Interface mutations in a nanobody against an NADPH-dependent FMN reductase-like protein

The target was an NADPH-dependent FMN reductase-like domain-containing protein from Hyphomicrobiales.

Target sequence: MALLVSRCWCYHKHLAMLIVKLIPEGLPMTKLLALSGSLRAVSMNKSVLEACSQLVPAGVSVALYAGLAGLPPFNPDLDGDKPPKKIVALRKQVGAADGLIISCPEYAHGIPGSFKNMLDWLVSCVEFPGKPVLLINTSPHSERITPLLMEVLMTMSAHVITSAALTLPLKGRKLDADGIAKSAEFGTPLRAGLASFVDGINAV

Starting nanobody, numbered sequentially rather than by an antibody scheme: QLQLVESGGGLVQAGGSMRLSCAASRNVAYFPTGWHRQAPGKQRELVAKILGGRTNYADSVKGRFTISRDNTKNTVYLQMNSLKVEDTAVYYCAAYDMDAGEIYWGQGTQVTVSS

The two are predicted to dock like this:
């Protein structure tokens, strides 16, 4: 069932918008895919992405990509007509997303090997160029990860939305996804950044 | 400073086909880009949009309209098949610069579907 917004140019405008906001019927119009660069069971990078699911505007879904650990090592010999099944699945999820949210730690002054491996498999993904990307940095003292990701993503023709990028210094705060979402310090800017990112995706 | 110029509109009989073009003055590959329409006495509505390899369509045009893009020509197309009288409207091309936070509109092209 399609969501219809009734436009009232006067007194009822706020009531009509309030009614639409309170009745979240219909399917999500905007699909976001969240990519954590951490394989750890407990990770600030995973937790902040899970918080995004709680904080996105109505009509937006966030799916957390769960396949990172299982991706085979990139080998261009395998990237022909029949790439590995897990790569087909990865590319399908990326292709179906209207935007990507990335939160990635810095390992050994670089992009984690498992995450870079995923990015290598996406170089030939025809749906990747122009894909909007929201970067979240949970460790601002890790100075190299953001420029390194920017270089790789822009080389792959992704559209990193720098005006929406977020720094959320979560190290040592011992917050899970719910704690992040409810925190005024972290949840408020995360909600605002997500809304701005989604507004840009849907502005047309 | 982005200019969008629509072309390809006109008069067509119901059941017919028409292709609209939107020429952009520079590269819009990173821009959410789409077609809107406004019928007389109605509000402007989204018809189709394209971003990062994803296309979306209004329910009223699904299966009949196809949006596509040729980035080498900075041009976005709307192929309209099986046209109905209710498709009569002014069709507008729009592109949104996500970095600048600015939306750009073309001047519109009239599509009239006669029965």
């Amino acid at each position: 069932m399609a969501l219809l917004v009734s436009r009232c140019w006067c007194y009822h405008k706020h009531l009509a918008m309030l009614i639409v906001k309170l009745i979240p019927e219909g399917l999500p119009m905007t699909k976001l895919l969240a990519l954590s660069g951490s394989l750890r069971a407990v990770s600030m990078n995973k937790s902040v992405l899970e918080a995004c699911s709680q904080l996105v505007p109505a009509g937006v879904s966030v799916a957390l990509y769960a396949g990172l650990a299982g991706l085979p090592p990139f080998n261009p010999d395998l990237d022909g007509d029949k790439p590995p099944k897990k790569i087909v699945a990865l590319r399908k999820q990326v292709g179906a997303a209207d935007g990507l949210i990335i939160s990635c730690p810095e390992y050994a002054h670089g992009i984690p090997g498992s995450f870079k491996n995923m990015l290598d498999w996406l170089v030939s993904c025809v749906e990747f160029p122009g894909k909007p990307v929201l970067l979240i940095n949970t460790s601002p003292h890790s100075e190299r990860i953001t420029p390194l990701l920017m270089e790789v993503l822009m080389t792959m023709s992704a559209h990193v939305i720098t005006s929406a990028a977020l720094t959320l210094p979560l190290k040592g705060r011992k917050l899970d996804a719910d704690g992040i979402a409810k925190s005024a310090e972290f949840g408020t800017p995360l909600r605002a950044g997500l809304a701005s990112f989604v507004d840009g995706i849907n502005a047309v | 400073q982005l200019q969008l110029v629509e072309s390809g509109g006109g008069l067509v009989q119901a059941g017919g086909s028409m292709r609209l073009s939107c020429a952009a003055s520079r590269n819009v590959a990173y821009f959410p880009t789409g077609w809107h329409r406004q019928a007389p006495g109605k509000q402007r509505e989204l018809v189709a949009k394209i971003l990062g390899g994803r296309t979306n369509y209004a329910d009223s045009v699904k299966g009949r309209f196809t949006i596509s893009r040729d980035n080498t020509k900075n041009t976005v197309y709307l192929q309209m098949n099986s046209l109905k009288v209710e498709d009569t409207a002014v069709y507008y091309c729009a592109a949104y610069d996500m970095d600048a936070g600015e939306i750009y509109w073309g001047q519109g092209t009239q599509v009239t579907v006669s029965s």

All structures and binding changes described here were predicted by computation, not observed in experiments.

Trial 1. Mutating the binder's M to V at position 98, in CDR3, was predicted to destabilize the complex greatly. Methionine had rested against target P132, I161, G200 and I201, whereas the valine variant could not be placed reliably. A short, branched side chain probably could not fill this nonpolar patch. The start remained the working design.

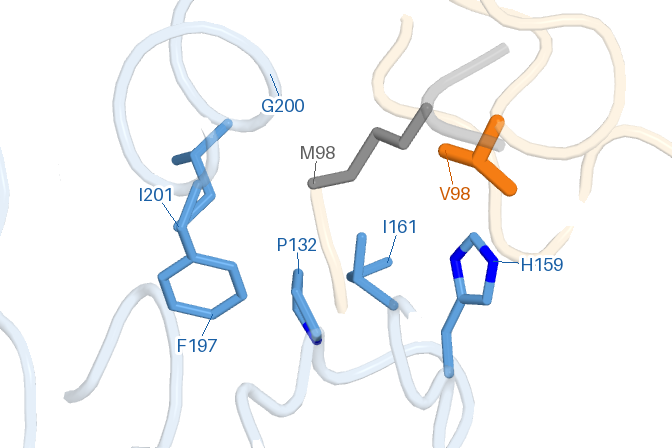
M to V at position 98, overlaid on the earlier pose near target P132, I161 and I201, with the old side chain gray, the new one orange and target residues blue. Each close-up shows one of several predicted models, with close polar atoms joined by dashes; only those that persist from model to model count as bonds in the text.

Trial 2. With Y to F at position 30, in CDR1, the modelled interaction got much stronger. Phenylalanine kept the contacts with target G130, S157 and H159, including the backbone hydrogen bond to H159, and added A158. Losing the hydroxyl may have let the ring settle closer without burying a polar group. This became the working design.

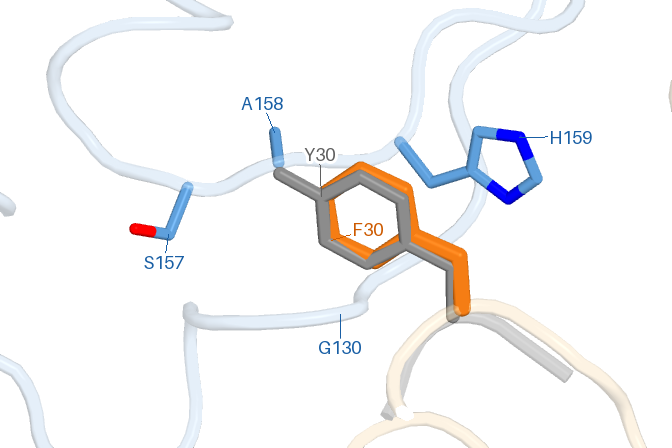
Y to F at position 30, with target G130, S157, A158 and H159.

Trial 3. The variant with N to W at position 56, in CDR2, underperformed in silico and was dropped. Asparagine had only grazed target P28, while tryptophan lay against it. The added contact did not explain the loss.

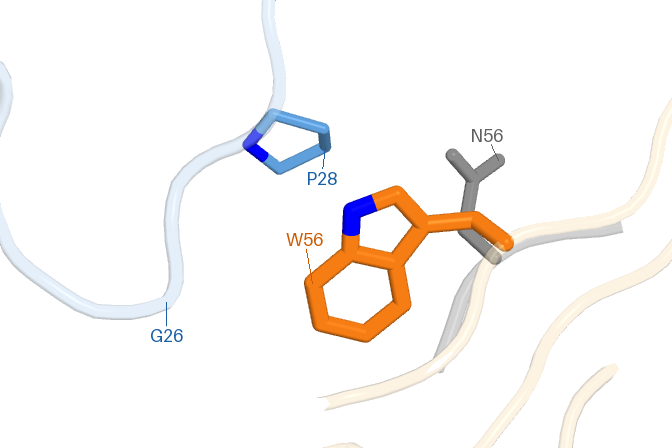
N to W at position 56, beside target G26 and P28.

Trial 4. Changing D to Y at position 99, in CDR3, was computed to be highly unfavorable. Aspartate had formed a hydrogen bond with target H159, and with tyrosine no dependable binding arrangement emerged. The bulky ring presumably could not reproduce that compact polar contact, and D99 stayed.

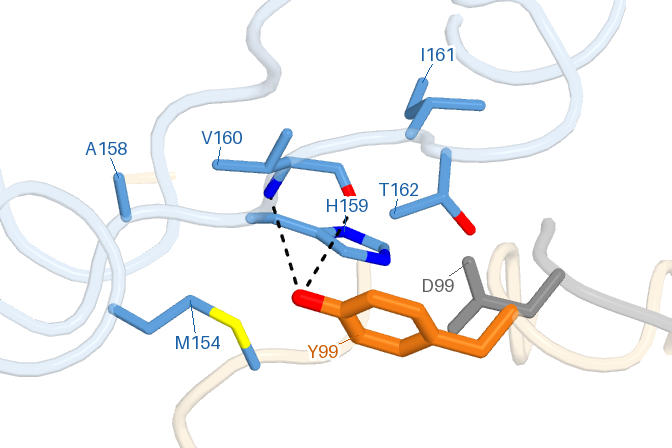
D to Y at position 99, near target H159, V160 and I161.

Trial 5. Mutating Y to M at position 96, in CDR3, left predicted binding essentially unchanged. Methionine covered target G200 and A203 as tyrosine had, suggesting that the ring was dispensable. Elsewhere, binder M98 gained contact with target F197, and binder R54 lost contact with target A97. The working design kept Y96.

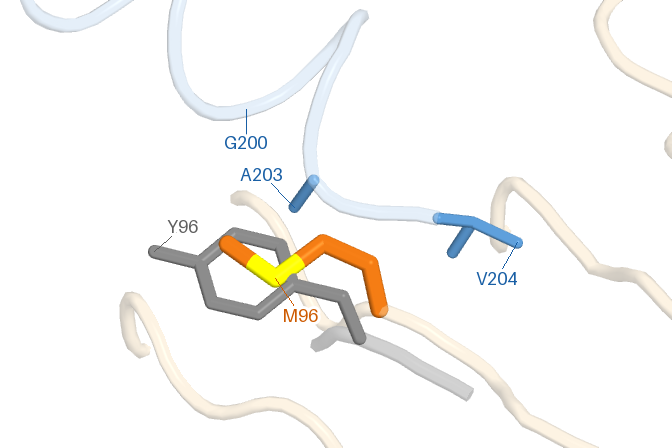
Y to M at position 96, with target G200, A203 and V204.

Trial 6. The nanobody with K to D at position 49, in CDR2, was expected to be a far weaker binder. Lysine had made a hydrogen bond to target N202, but aspartate left the complex poorly defined. Shorter reach or reversed charge could have been responsible, and K49 was retained.

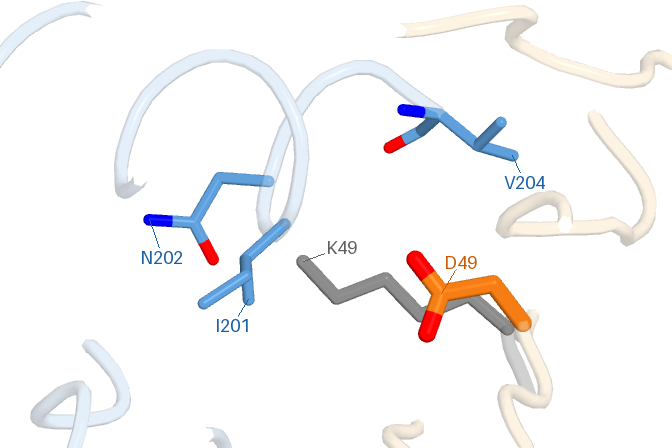
K to D at position 49, overlaid on the earlier pose near target I201, N202 and V204.

Trial 7. The modelled interaction got much weaker with G to Y at position 34, in CDR1. Glycine had just brushed target V204, and the tyrosine variant found no convincing fit. There was probably no room for a ring, and glycine stayed.

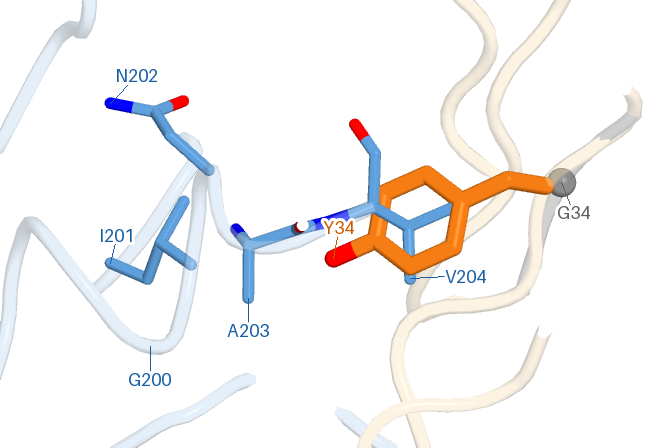
G to Y at position 34, overlaid on the earlier pose beside target G200 through V204.

Trial 8. Changing M to Y at position 98 was predicted to destabilize the complex severely. In the working design, methionine touched target P132, H159, I161, G200 and I201; tyrosine gave no trustworthy placement and was discarded. Together with valine, this suggested that the patch needed a flexible, unbranched nonpolar chain.

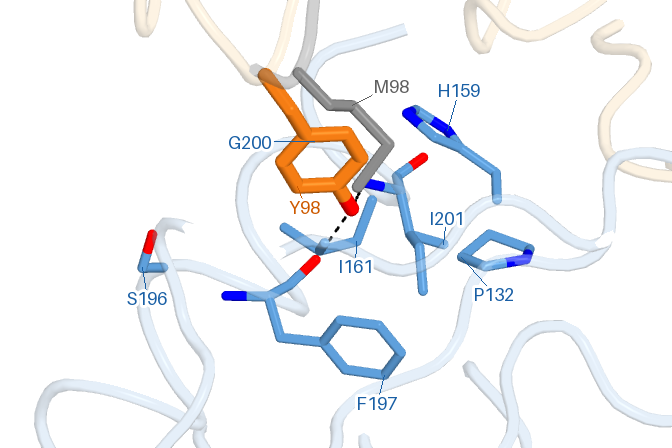
M to Y at position 98, among target P132, H159, I161, G200 and I201.

Trial 9. Mutating Y to T at position 96 was computed to be unfavorable. Threonine still met target A203 but lost G200, on a helix. Tyrosine and methionine had each spanned both residues, so reach appeared to matter here. Y96 remained.

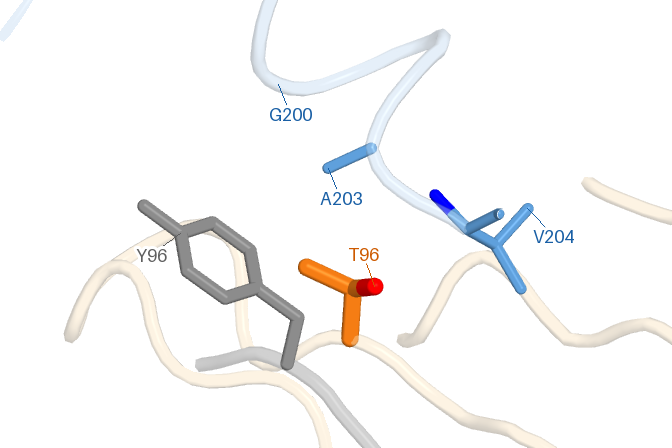
Y to T at position 96, with target G200, A203 and V204.

Trial 10. The variant with G to S at position 52, in CDR2, outperformed the working design in silico. Glycine had made a backbone hydrogen bond to target K131. Serine bonded to the target backbone at E127, P129 and K131 and nestled against G130 and K131. Its small hydroxyl group likely suited this loop's exposed backbone, outweighing a lost contact between binder H36 and target V204. S52 was carried forward.

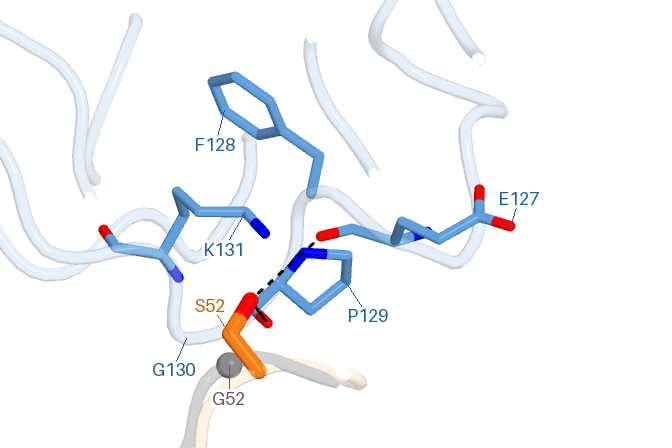
G to S at position 52, beside target E127 through K131.

Trial 11. With K to T at position 49, the nanobody was expected to be a much weaker binder. Lysine had bonded to target N202 and leaned on V204, while the threonine variant had no well-defined position on the target. Threonine is neutral, so negative charge alone could not account for the losses at this position. K49 stayed.

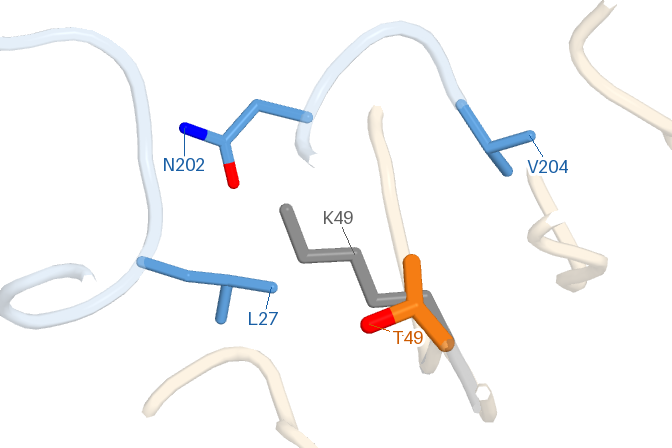
K to T at position 49, overlaid on the earlier pose near target L27, N202 and V204.

Trial 12. Changing N to M at position 56 was computed to be strongly unfavorable and was not kept. Like tryptophan, methionine turned a glancing approach to target P28 into real contact. The contacts again offered no explanation, though both mutations replaced a small polar residue with a larger hydrophobic one.

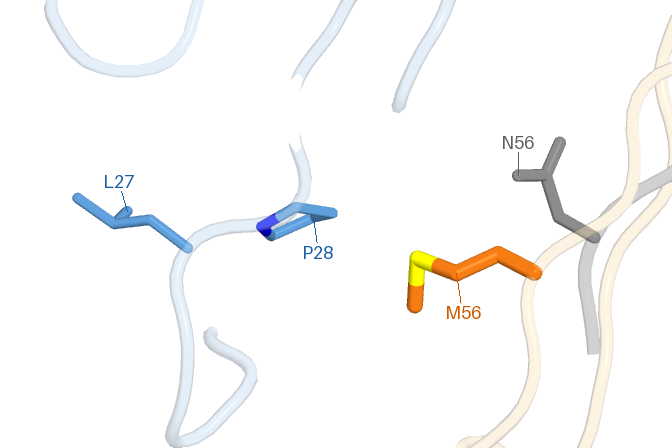
N to M at position 56, beside target L27 and P28.

Trial 13. Mutating D to P at position 99 made the modelled interaction far weaker. Aspartate had bonded to target H159, and proline yielded no reliable complex. Proline lacks a polar side chain and may also have distorted CDR3. The working design kept D99.

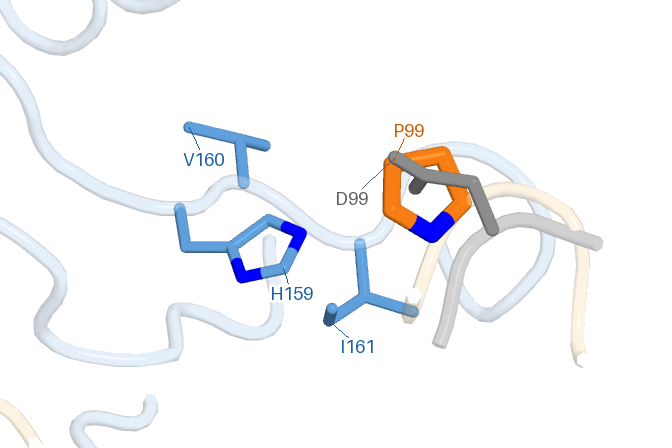
D to P at position 99, near target H159, V160 and I161.

Trial 14. The variant with F to Y at position 30 underperformed in silico by a wide margin. Restoring the hydroxyl removed the contact with target A158 while G130, S157 and H159 stayed engaged. This mirrored trial 2 and supported the inference that the site preferred a plain ring. F30 remained.

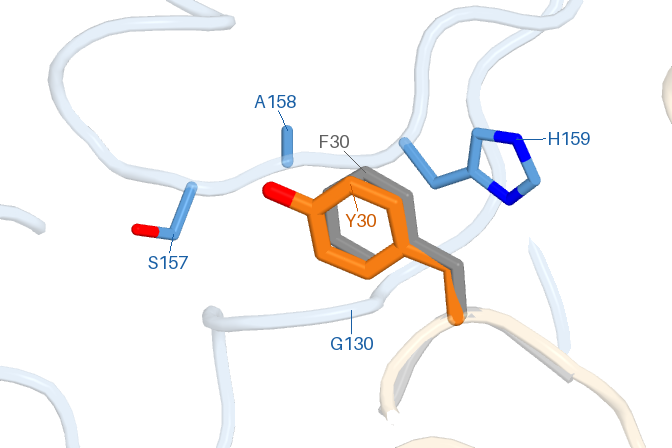
F to Y at position 30, with target G130, S157, A158 and H159.

Trial 15. Changing S to T at position 52 was predicted to destabilize the complex. Threonine still touched target G130 and K131 and bonded to K131, but lost the hydrogen bonds to E127 and P129. Binder L51 also lost target I201, although binder H36 and D99 gained packing against target V204 and H159, respectively. The extra methyl group may have turned the hydroxyl away from the loop, and S52 was retained.

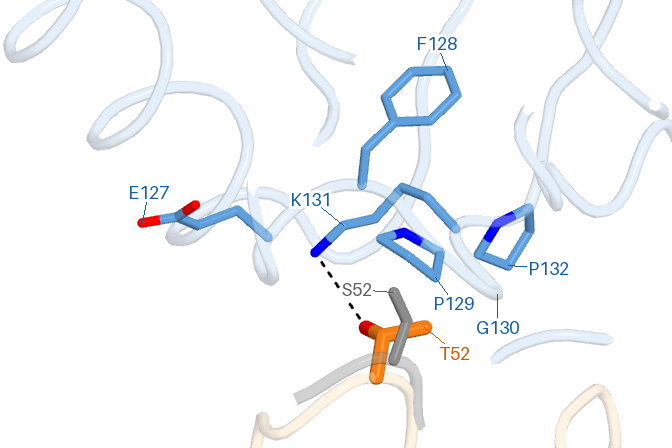
S to T at position 52, beside target E127 through P132.

Trial 16. Mutating K to V at position 49 was computed to be very unfavorable. Lysine had engaged target N202 and V204, but the valine variant could not be positioned with confidence and was dropped. Acidic, polar and nonpolar replacements had all fared poorly, suggesting a need for lysine's length, its positive charge or both.

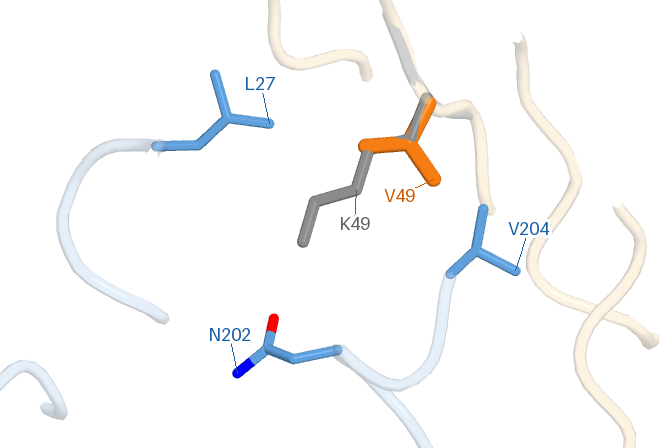
K to V at position 49, overlaid on the earlier pose near target L27, N202 and V204.

Trial 17. Changing G to I at position 53, in CDR2, was predicted to stabilize the complex. Glycine had made no consistent target contact, whereas isoleucine reached target G95 and E127. Binder D99 gained packing against target H159, while binder S52 lost its hydrogen bond to the backbone of target K131. The newly covered surface probably outweighed that loss, and I53 joined the working design.

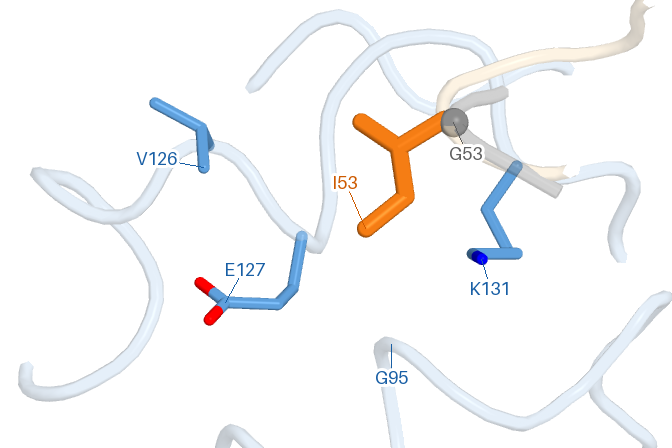
G to I at position 53, among target G95, V126, E127 and K131.

The best design overall combined Y to F at position 30, G to S at position 52 and G to I at position 53. It was expected to be a far stronger binder than the start, and its interface was predicted with confidence.

Final sequence: QLQLVESGGGLVQAGGSMRLSCAASRNVAFFPTGWHRQAPGKQRELVAKILSIRTNYADSVKGRFTISRDNTKNTVYLQMNSLKVEDTAVYYCAAYDMDAGEIYWGQGTQVTVSS

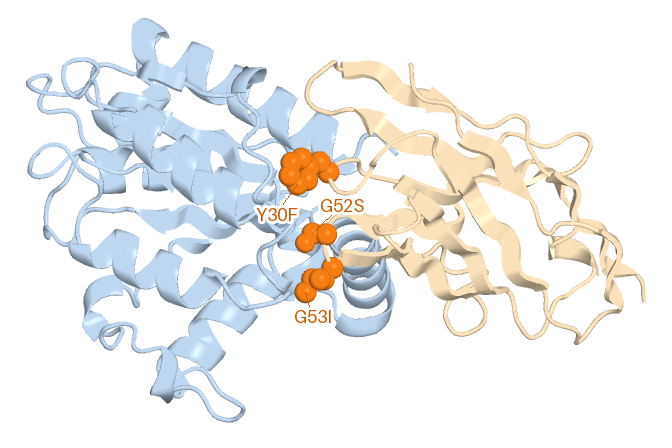
The whole final complex, with the target pale blue, the binder pale orange and the side chains that differ from the start as orange spheres.

Against this target, the predictions favored closely fitted nonpolar side chains at three binder positions: phenylalanine at 30 against target G130 and S157 through H159, flexible methionine at 98 against P132, I161, G200 and I201, and isoleucine at 53 against G95 and E127. At position 96, they favored enough reach to span target G200 and A203, which tyrosine and methionine both supplied.

Among polar residues, they favored serine at 52 beside the target's loop backbone, aspartate at 99 facing H159, and lysine at 49, which in the final model touched target V204 without its earlier bond to N202. Binder P32 and L51 added packing, and binder R54 formed a salt bridge with target D98, but these positions were never varied. The predictions disfavored short replacements at 49, tyrosine at 30 or 34, threonine at 52 or 96, valine or tyrosine at 98, tyrosine or proline at 99, and large hydrophobic residues at 56, even though these last made more contact.